The target is a dinitrogenase iron-molybdenum cofactor biosynthesis domain-containing protein from the TACK group.

Target sequence: MGKVRVALPTKDDKGLDDEVSEMFGKAKTITIVDISDGKIEEVKMIQNPAASFRFGAGPIVVKTLVDMRTDVIVAGELGPGASALIEDHKMCKVTVKPGTRVREAIKIAEPRFVKIRSRDFEDSSS

Starting minibinder sequence: DLLEKKKELFEEAKEDFKELAKILVNTTAKTEKKKKLYERLAKKNEKEFDKLLDFAAKILLTDPEITEKDVEKFLDKVAESFIATFYRKIAKV

Folding the sequences together gives this model.
């Protein structure tokens, strides 16, 4: 299993009790969950840099997550540009219903973590 | 009315592209030298897409069968292309 970084577009700053946002690109926040050996190691929140855009917000969110080295995006439906960027950067996308609690969404996505190659703590920079 | 709503979407897209360009430069430029270069590329990108939006507006605003929703979908695709084109430009330098 190793290390997995999961990102979820969320409504607020409630961590695991936050809810997946109804809109990917216009989520108020992004919740980052770092999972190590199947256990949640860290939960943090960032403000969504694209939240104020009417157009193009989805791809900006994806680019932000790429720069943060995200492995899995757990969200509702995405636009075709955002989806293509996710595929181009070989990130995993797991679809959940908007309003799903972060804790529950992580459990829904866990089967996909097995397909992501494990990363040891010793060599996280490669 | 419908025509005014469609016009508003095009103006919002132009404003969004300006802000998007600033974000893209700030996200991608690691040095002050790159920041100046990438700002020039972003300005070229803005000019190209302003012309595309002006041309598309002439076509889409005058067609009564084109809905506000159709314009929104089109502009969202154009915004995705704006981002992709910017990344292609900086990859070449």
């Amino acid at each position: 299993m190793g290390k997995v970084r999961v990102a979820l577009p969320t409504k607020d700053d409630k961590g695991l009790d936050d809810e997946v946002s109804e809109m990917f690109g216009k989520a108020k926040t992004i919740t980052i969950v770092d999972i190590s050996d199947g256990k949640i190691e860290e939960v943090k929140m960032i403000q969504n840099p694209a939240a104020s855009f009417r157009f193009g917000a989805g791809p900006i969110v994806v680019k932000t997550l790429v720069d943060m080295r995200t492995d899995v995006i757990v969200a509702g439906e995405l636009g075709p540009g955002a989806s293509a960027l996710i595929e181009d950067h070989k990130m995993c996308k797991v679809t959940v219903k908007p309003g799903t609690r972060v804790r529950e969404a992580i459990k829904i996505a866990e089967p996909r973590f097995v397909k992501i190659r494990s990363r040891d703590f010793e060599d996280s920079s490669s | 009315d419908l025509l005014e709503k469609k016009k508003e979407l095009f103006e919002e897209a132009k404003e969004d592209f300006k802000e998007l360009a600033k974000i893209l430069v700030n996200t991608t430029a690691k040095t002050e030298k790159k920041k100046k270069l990438y700002e020039r590329l972003a300005k070229k990108n803005e000019k190209e897409f302003d012309k595309l939006l002006d041309f598309a507006a002439k076509i889409l605003l005058t067609d009564p069968e084109i809905t506000e929703k159709d314009v929104e979908k089109f502009l969202d695709k154009v915004a995705e292309s704006f981002i992709a084109t910017f990344y292609r430009k900086i990859a070449k330098v």

All structures and binding outcomes here are computed predictions, with no measurements behind them.

## Step 1: Y87F

Binder Y87 lies in helix 3. Its partners are unknown because the starting design, the first incumbent, has no reliable placement on the target. Is Y87F predicted to make a stronger or weaker binder?

Neither; it is about on par and is not kept. Removing the hydroxyl leaves the placement unresolved.

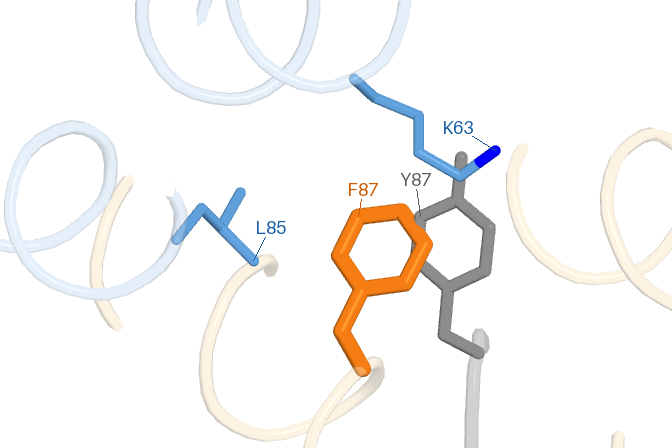
Y87F with target K63 and L85, showing the old side chain in gray, the new in orange and target residues in blue. These views use one predicted model apiece and draw its polar contacts as dashes; the description keeps to bonds found in a majority of the models.

## Step 2: E68Q+E80L

Two helix 3 glutamates, neither with known partners, lose their charge. Before E68Q+E80L goes on an order sheet, is it expected to hurt binding?

Yes, predicted binding suffers. Neither design docks convincingly, so contacts cannot explain why.

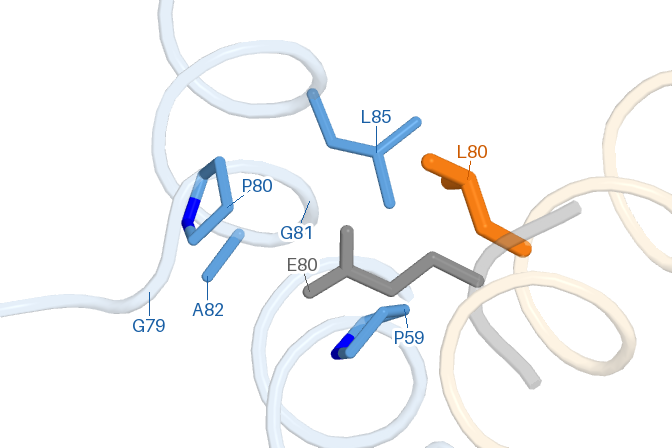
E80L with target P59, G79 to A82 and L85.

## Step 3: E72K+E80F

Binder E72, also in helix 3 without known contacts, reverses charge while E80 turns aromatic. Is E72K+E80F a predicted upgrade or downgrade?

A downgrade. The binding mode remains uncertain, and neither change can be blamed alone.

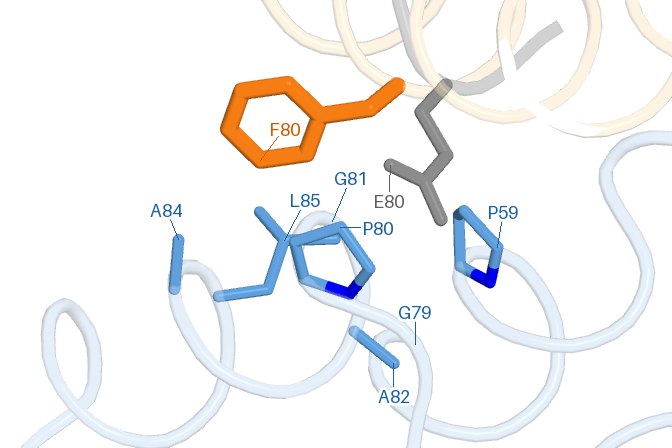
E80F with target residues including P59, G81 and L85.

## Step 4: E68P+E80Q

Proline enters near the start of helix 3, and E80 becomes its amide counterpart. How would E68P+E80Q change the modelled interaction?

It likely wouldn't, and the incumbent stays. No dependable contacts emerge, though glutamine's resemblance to glutamate may make it tolerable.

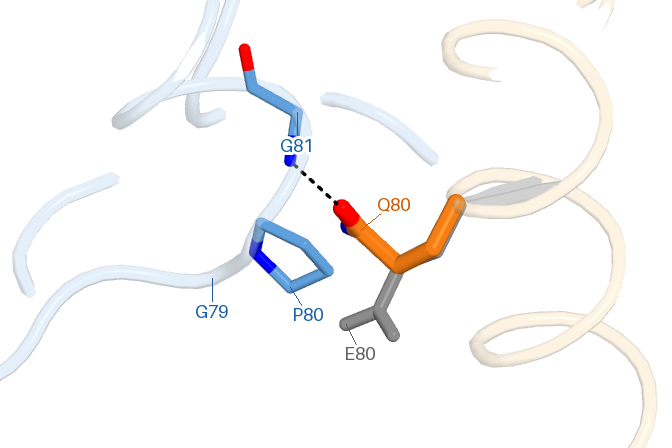
E80Q with target G79, P80 and G81, the old binder overlaid on the new pose.

## Step 5: L20F+E80K

Binder L20, in helix 1 with no established partners, becomes aromatic as E80 becomes lysine. Is the predicted effect of L20F+E80K on affinity positive, negative or null?

Negative. Without a trustworthy complex, the cause stays open.

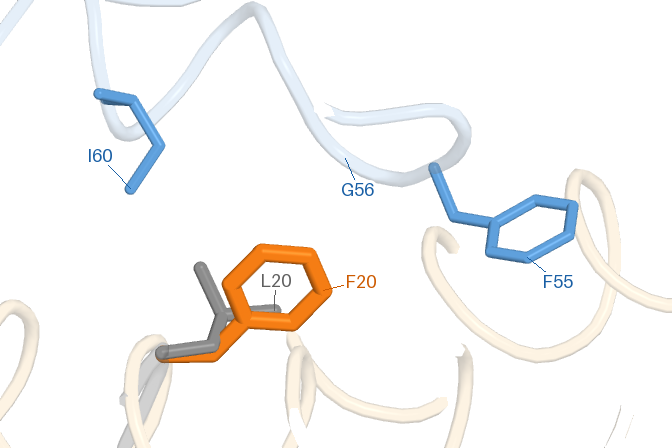
L20F with target F55, G56 and I60, the old binder overlaid on the new pose.

## Step 6: I23R

Hydrophobic I23 in helix 1, likewise without known contacts, gives way to a long, charged side chain. Frankly, is I23R bad news for binding?

No, good news: predicted binding rises, and I23R is carried forward. The binder now has a credible placement, with R23 hydrogen-bonding to the backbone of target P49 and resting against target F53. Arginine's reach and polar tip probably help anchor it to this loop.

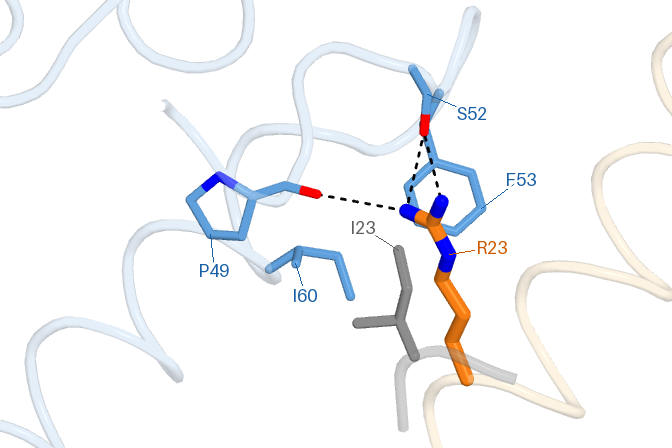
I23R with target P49, S52, F53 and I60.

## Step 7: E80Y

In the new incumbent, binder E80 nestles against target P59, G79, P80 and G81, hydrogen-bonding to the backbone of G81 and A82. Is the E80Y variant predicted to bind more strongly or more weakly?

More weakly, and its placement becomes uncertain. A bulky ring probably cannot reproduce the carboxylate's bonds to backbone NH groups at the start of a target helix.

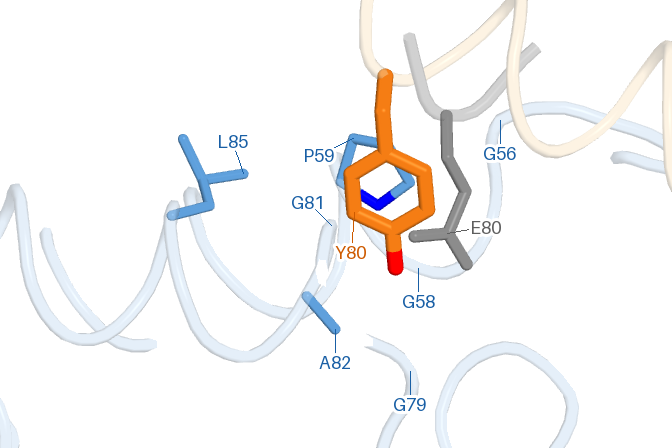
E80Y with target residues including P59, G81 and A82.

## Step 8: E80I

The same backbone-bonding glutamate becomes isoleucine. Should someone ordering E80I expect it to hurt binding?

Yes, predicted binding suffers badly, and no clear docking remains. Isoleucine's side chain cannot hydrogen-bond, and its branching near the backbone may fit poorly here.

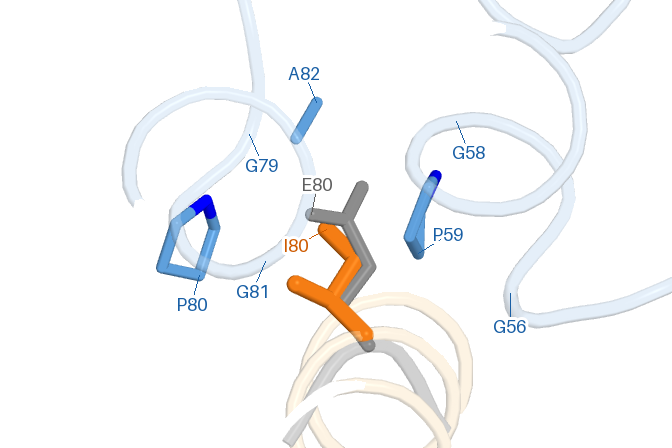
E80I overlaid on the earlier pose, with target residues including P59, G81 and A82.

## Step 9: D76E+A79W

In helix 3, binder D76 hydrogen-bonds to the backbone of target G56, and binder A79 touches target F55. For predicted binding, is D76E+A79W an upgrade or a downgrade?

A downgrade, with no reliable placement. Tryptophan may crowd target F55, or the longer acid may misalign the bond; this step cannot separate them.

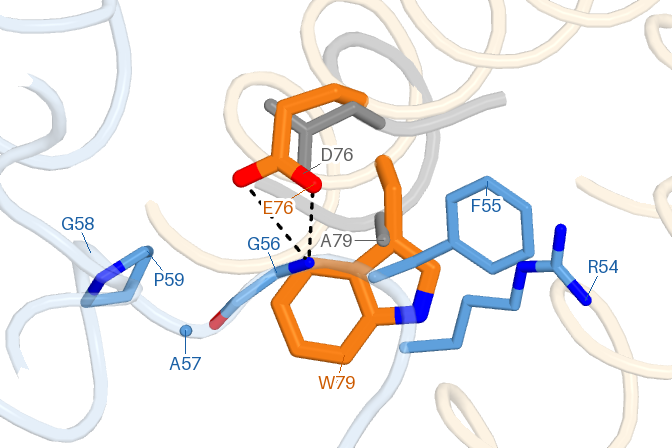
D76E+A79W with target R54 through P59.

## Step 10: E80S

Binder E80, bonded to target G81 and A82, becomes small but stays polar. How would E80S change the modelled interaction?

It would weaken it. The docking is again unresolved, and serine is probably too short to reach that backbone.

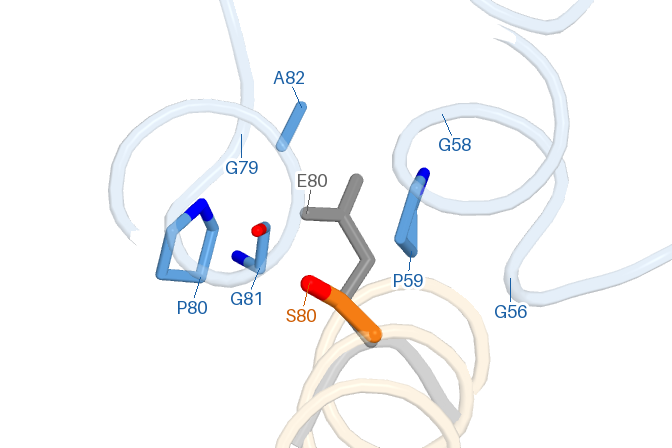
E80S overlaid on the earlier pose, with target residues including G79 through A82.

## Step 11: A13G+D76Q

Binder A13 in helix 1 leans on target F55, while binder D76 bonds to target G56. Is the computed effect of A13G+D76Q on affinity positive, negative or null?

Strongly positive, and both changes join the incumbent. Q76 keeps the backbone bond, and G13 only grazes target F55. Binder L9 and E12 now meet that ring, and binder D16 meets target F53. Meanwhile, binder E80 loses its bond to target G81, and binder I83 leaves target G56 and I60.

Removing a methyl may let the target loop settle against helix 1, or neutral, longer glutamine may suit the backbone better. Neither change is tested alone.

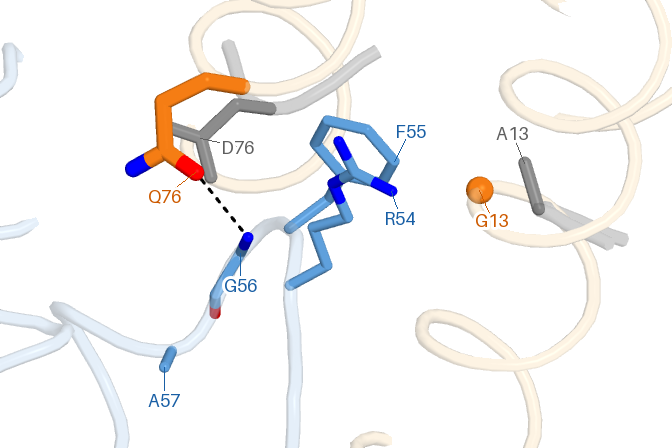
A13G+D76Q with target R54, F55, G56 and A57.

## Step 12: Y87Q

Binder Y87 now lies against target K63, L85 and H89. Is Y87Q bad news for binding?

Yes, predicted binding falls sharply. Q87 keeps target L85 and bonds to the backbone of target P59, but loses the other two partners. Binder A84 also loses target P59, and binder L9 and E12 lose target F55, although binder E80 regains its bond to target G81.

The ring's broad surface seems worth more than added hydrogen bonds. The neutral Y87F result agrees, though it comes from a design without reliable docking.

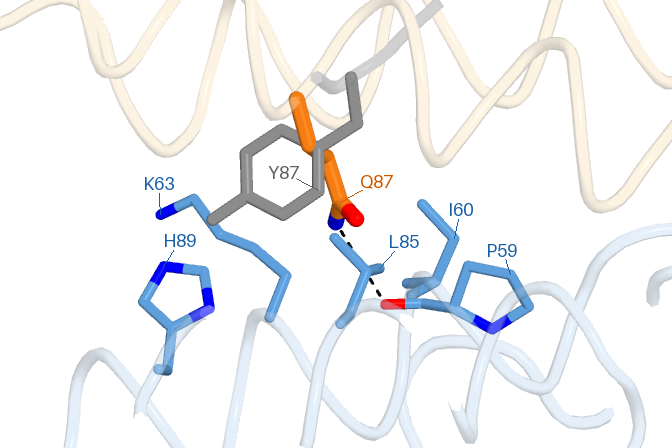
Y87Q with target P59, I60, K63, L85 and H89.

## Step 13: T27A+E80T

Binder T27 in helix 1 just brushes target K63. Binder E80 contacts target P59, G79 and G81 and bonds to the A82 backbone. Is T27A+E80T predicted to be stronger or weaker than the incumbent?

Far weaker, with no dependable placement. Short, branched threonine is the likelier cause, echoing E80I, but T27A may contribute.

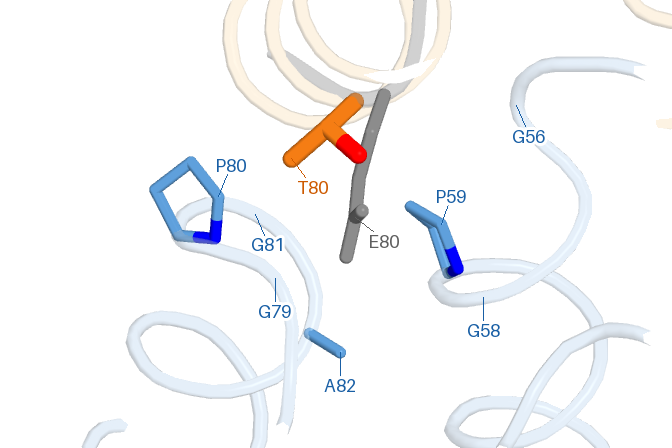
E80T overlaid on the earlier pose, with target residues including P59, G81 and A82.

## Step 14: L20Q

Binder L20 sits among target F53, G56, A57 and I60. Before L20Q is ordered, is it expected to hurt binding?

No, it is predicted to help, and it is kept. Q20 retains target F53, A57 and I60 and adds a hydrogen bond to the F55 backbone. Glutamine apparently preserves much of the packing while satisfying a polar group in the loop.

Binder D16 gains target R54, and binder E80 gains target G56 and its bond to G81. Binder L9 and E12 release target F55, and binder E19 releases target F53.

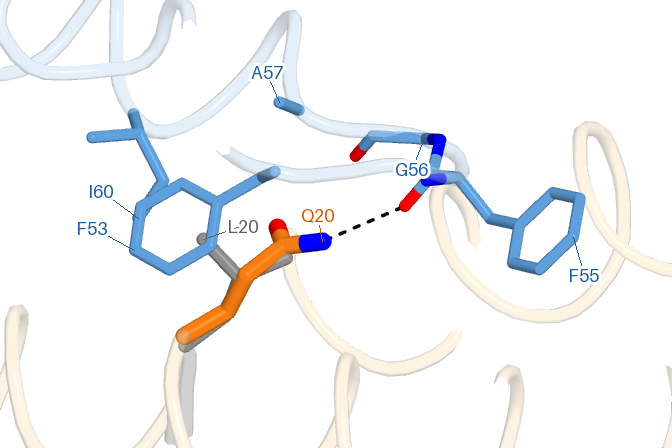
L20Q with target F53, F55, G56, A57 and I60.

## Step 15: E72A

Binder E72 forms a salt bridge with target R54 and touches target F55. Is E72A a predicted upgrade or downgrade?

Neither; it is a sideways move, so E72 stays. Alanine loses the bridge and scarcely reaches the ring. The charge pair may add little because water competes for both partners.

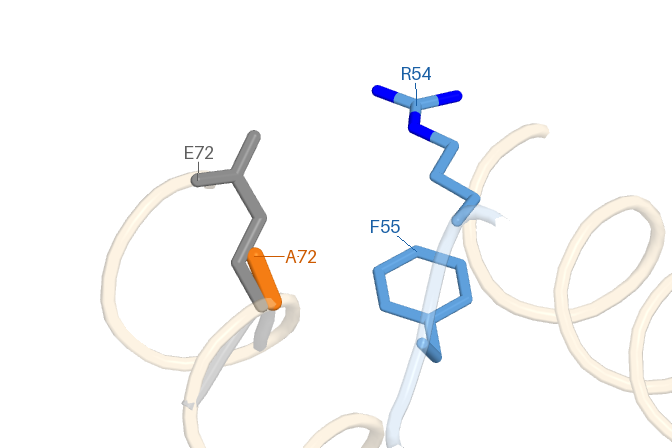
E72A with target R54 and F55.

## Step 16: S81L

Binder S81 in helix 3 makes no consistent target contact. How would S81L change the modelled interaction?

It likely wouldn't, and the incumbent stands. Leucine finds no lasting partner either, suggesting that this position faces away from the target.

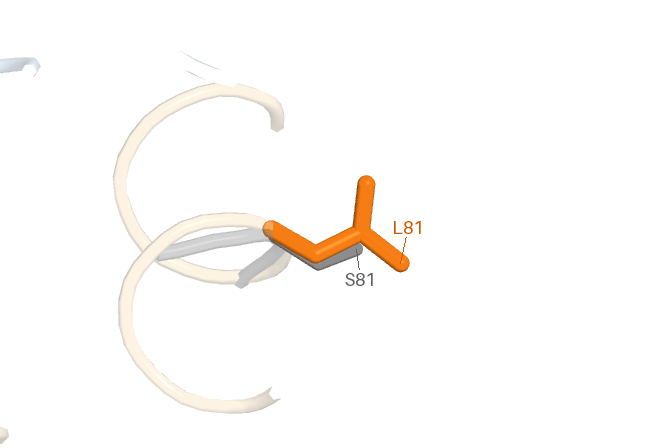
S81L, with no target residue near enough to draw.

## What the predictions favor

The best design carries A13G+L20Q+I23R+D76Q. It has a confidently modelled interface and is predicted to bind far better than the start.

Final sequence: DLLEKKKELFEEGKEDFKEQAKRLVNTTAKTEKKKKLYERLAKKNEKEFDKLLDFAAKILLTDPEITEKDVEKFLQKVAESFIATFYRKIAKV

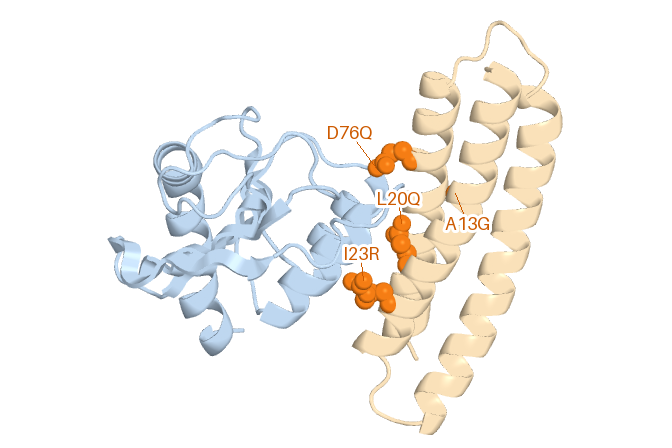
The final complex, with the target pale blue, the binder pale orange and side chains differing from the start as orange spheres.

The predictions favor polar side chains long enough to reach the target's backbone from helices 1 and 3. Binder Q20 bonds to target F55, R23 to target P49, Q76 to target G56, and E80 to target G81 and A82. Binder D16 adds backbone bonds to target R54 and F55. Glycine at binder position 13 is supported only together with Q76.

Nonpolar packing surrounds these bonds. Binder L75 and A79 meet target F55, binder I83 and A84 meet target P59, and binder L24 meets target I60. Binder position 87 appears to need an aromatic ring against target K63, L85 and H89. Of the binder's salt bridges, that from E72 looks dispensable, while those from E12 and R88 are untested.

The predictions argue against hydrophobic, bulky or short replacements for binder E80, against trading the ring at 87 for glutamine, and against enlarging 76 and 79 together as D76E+A79W.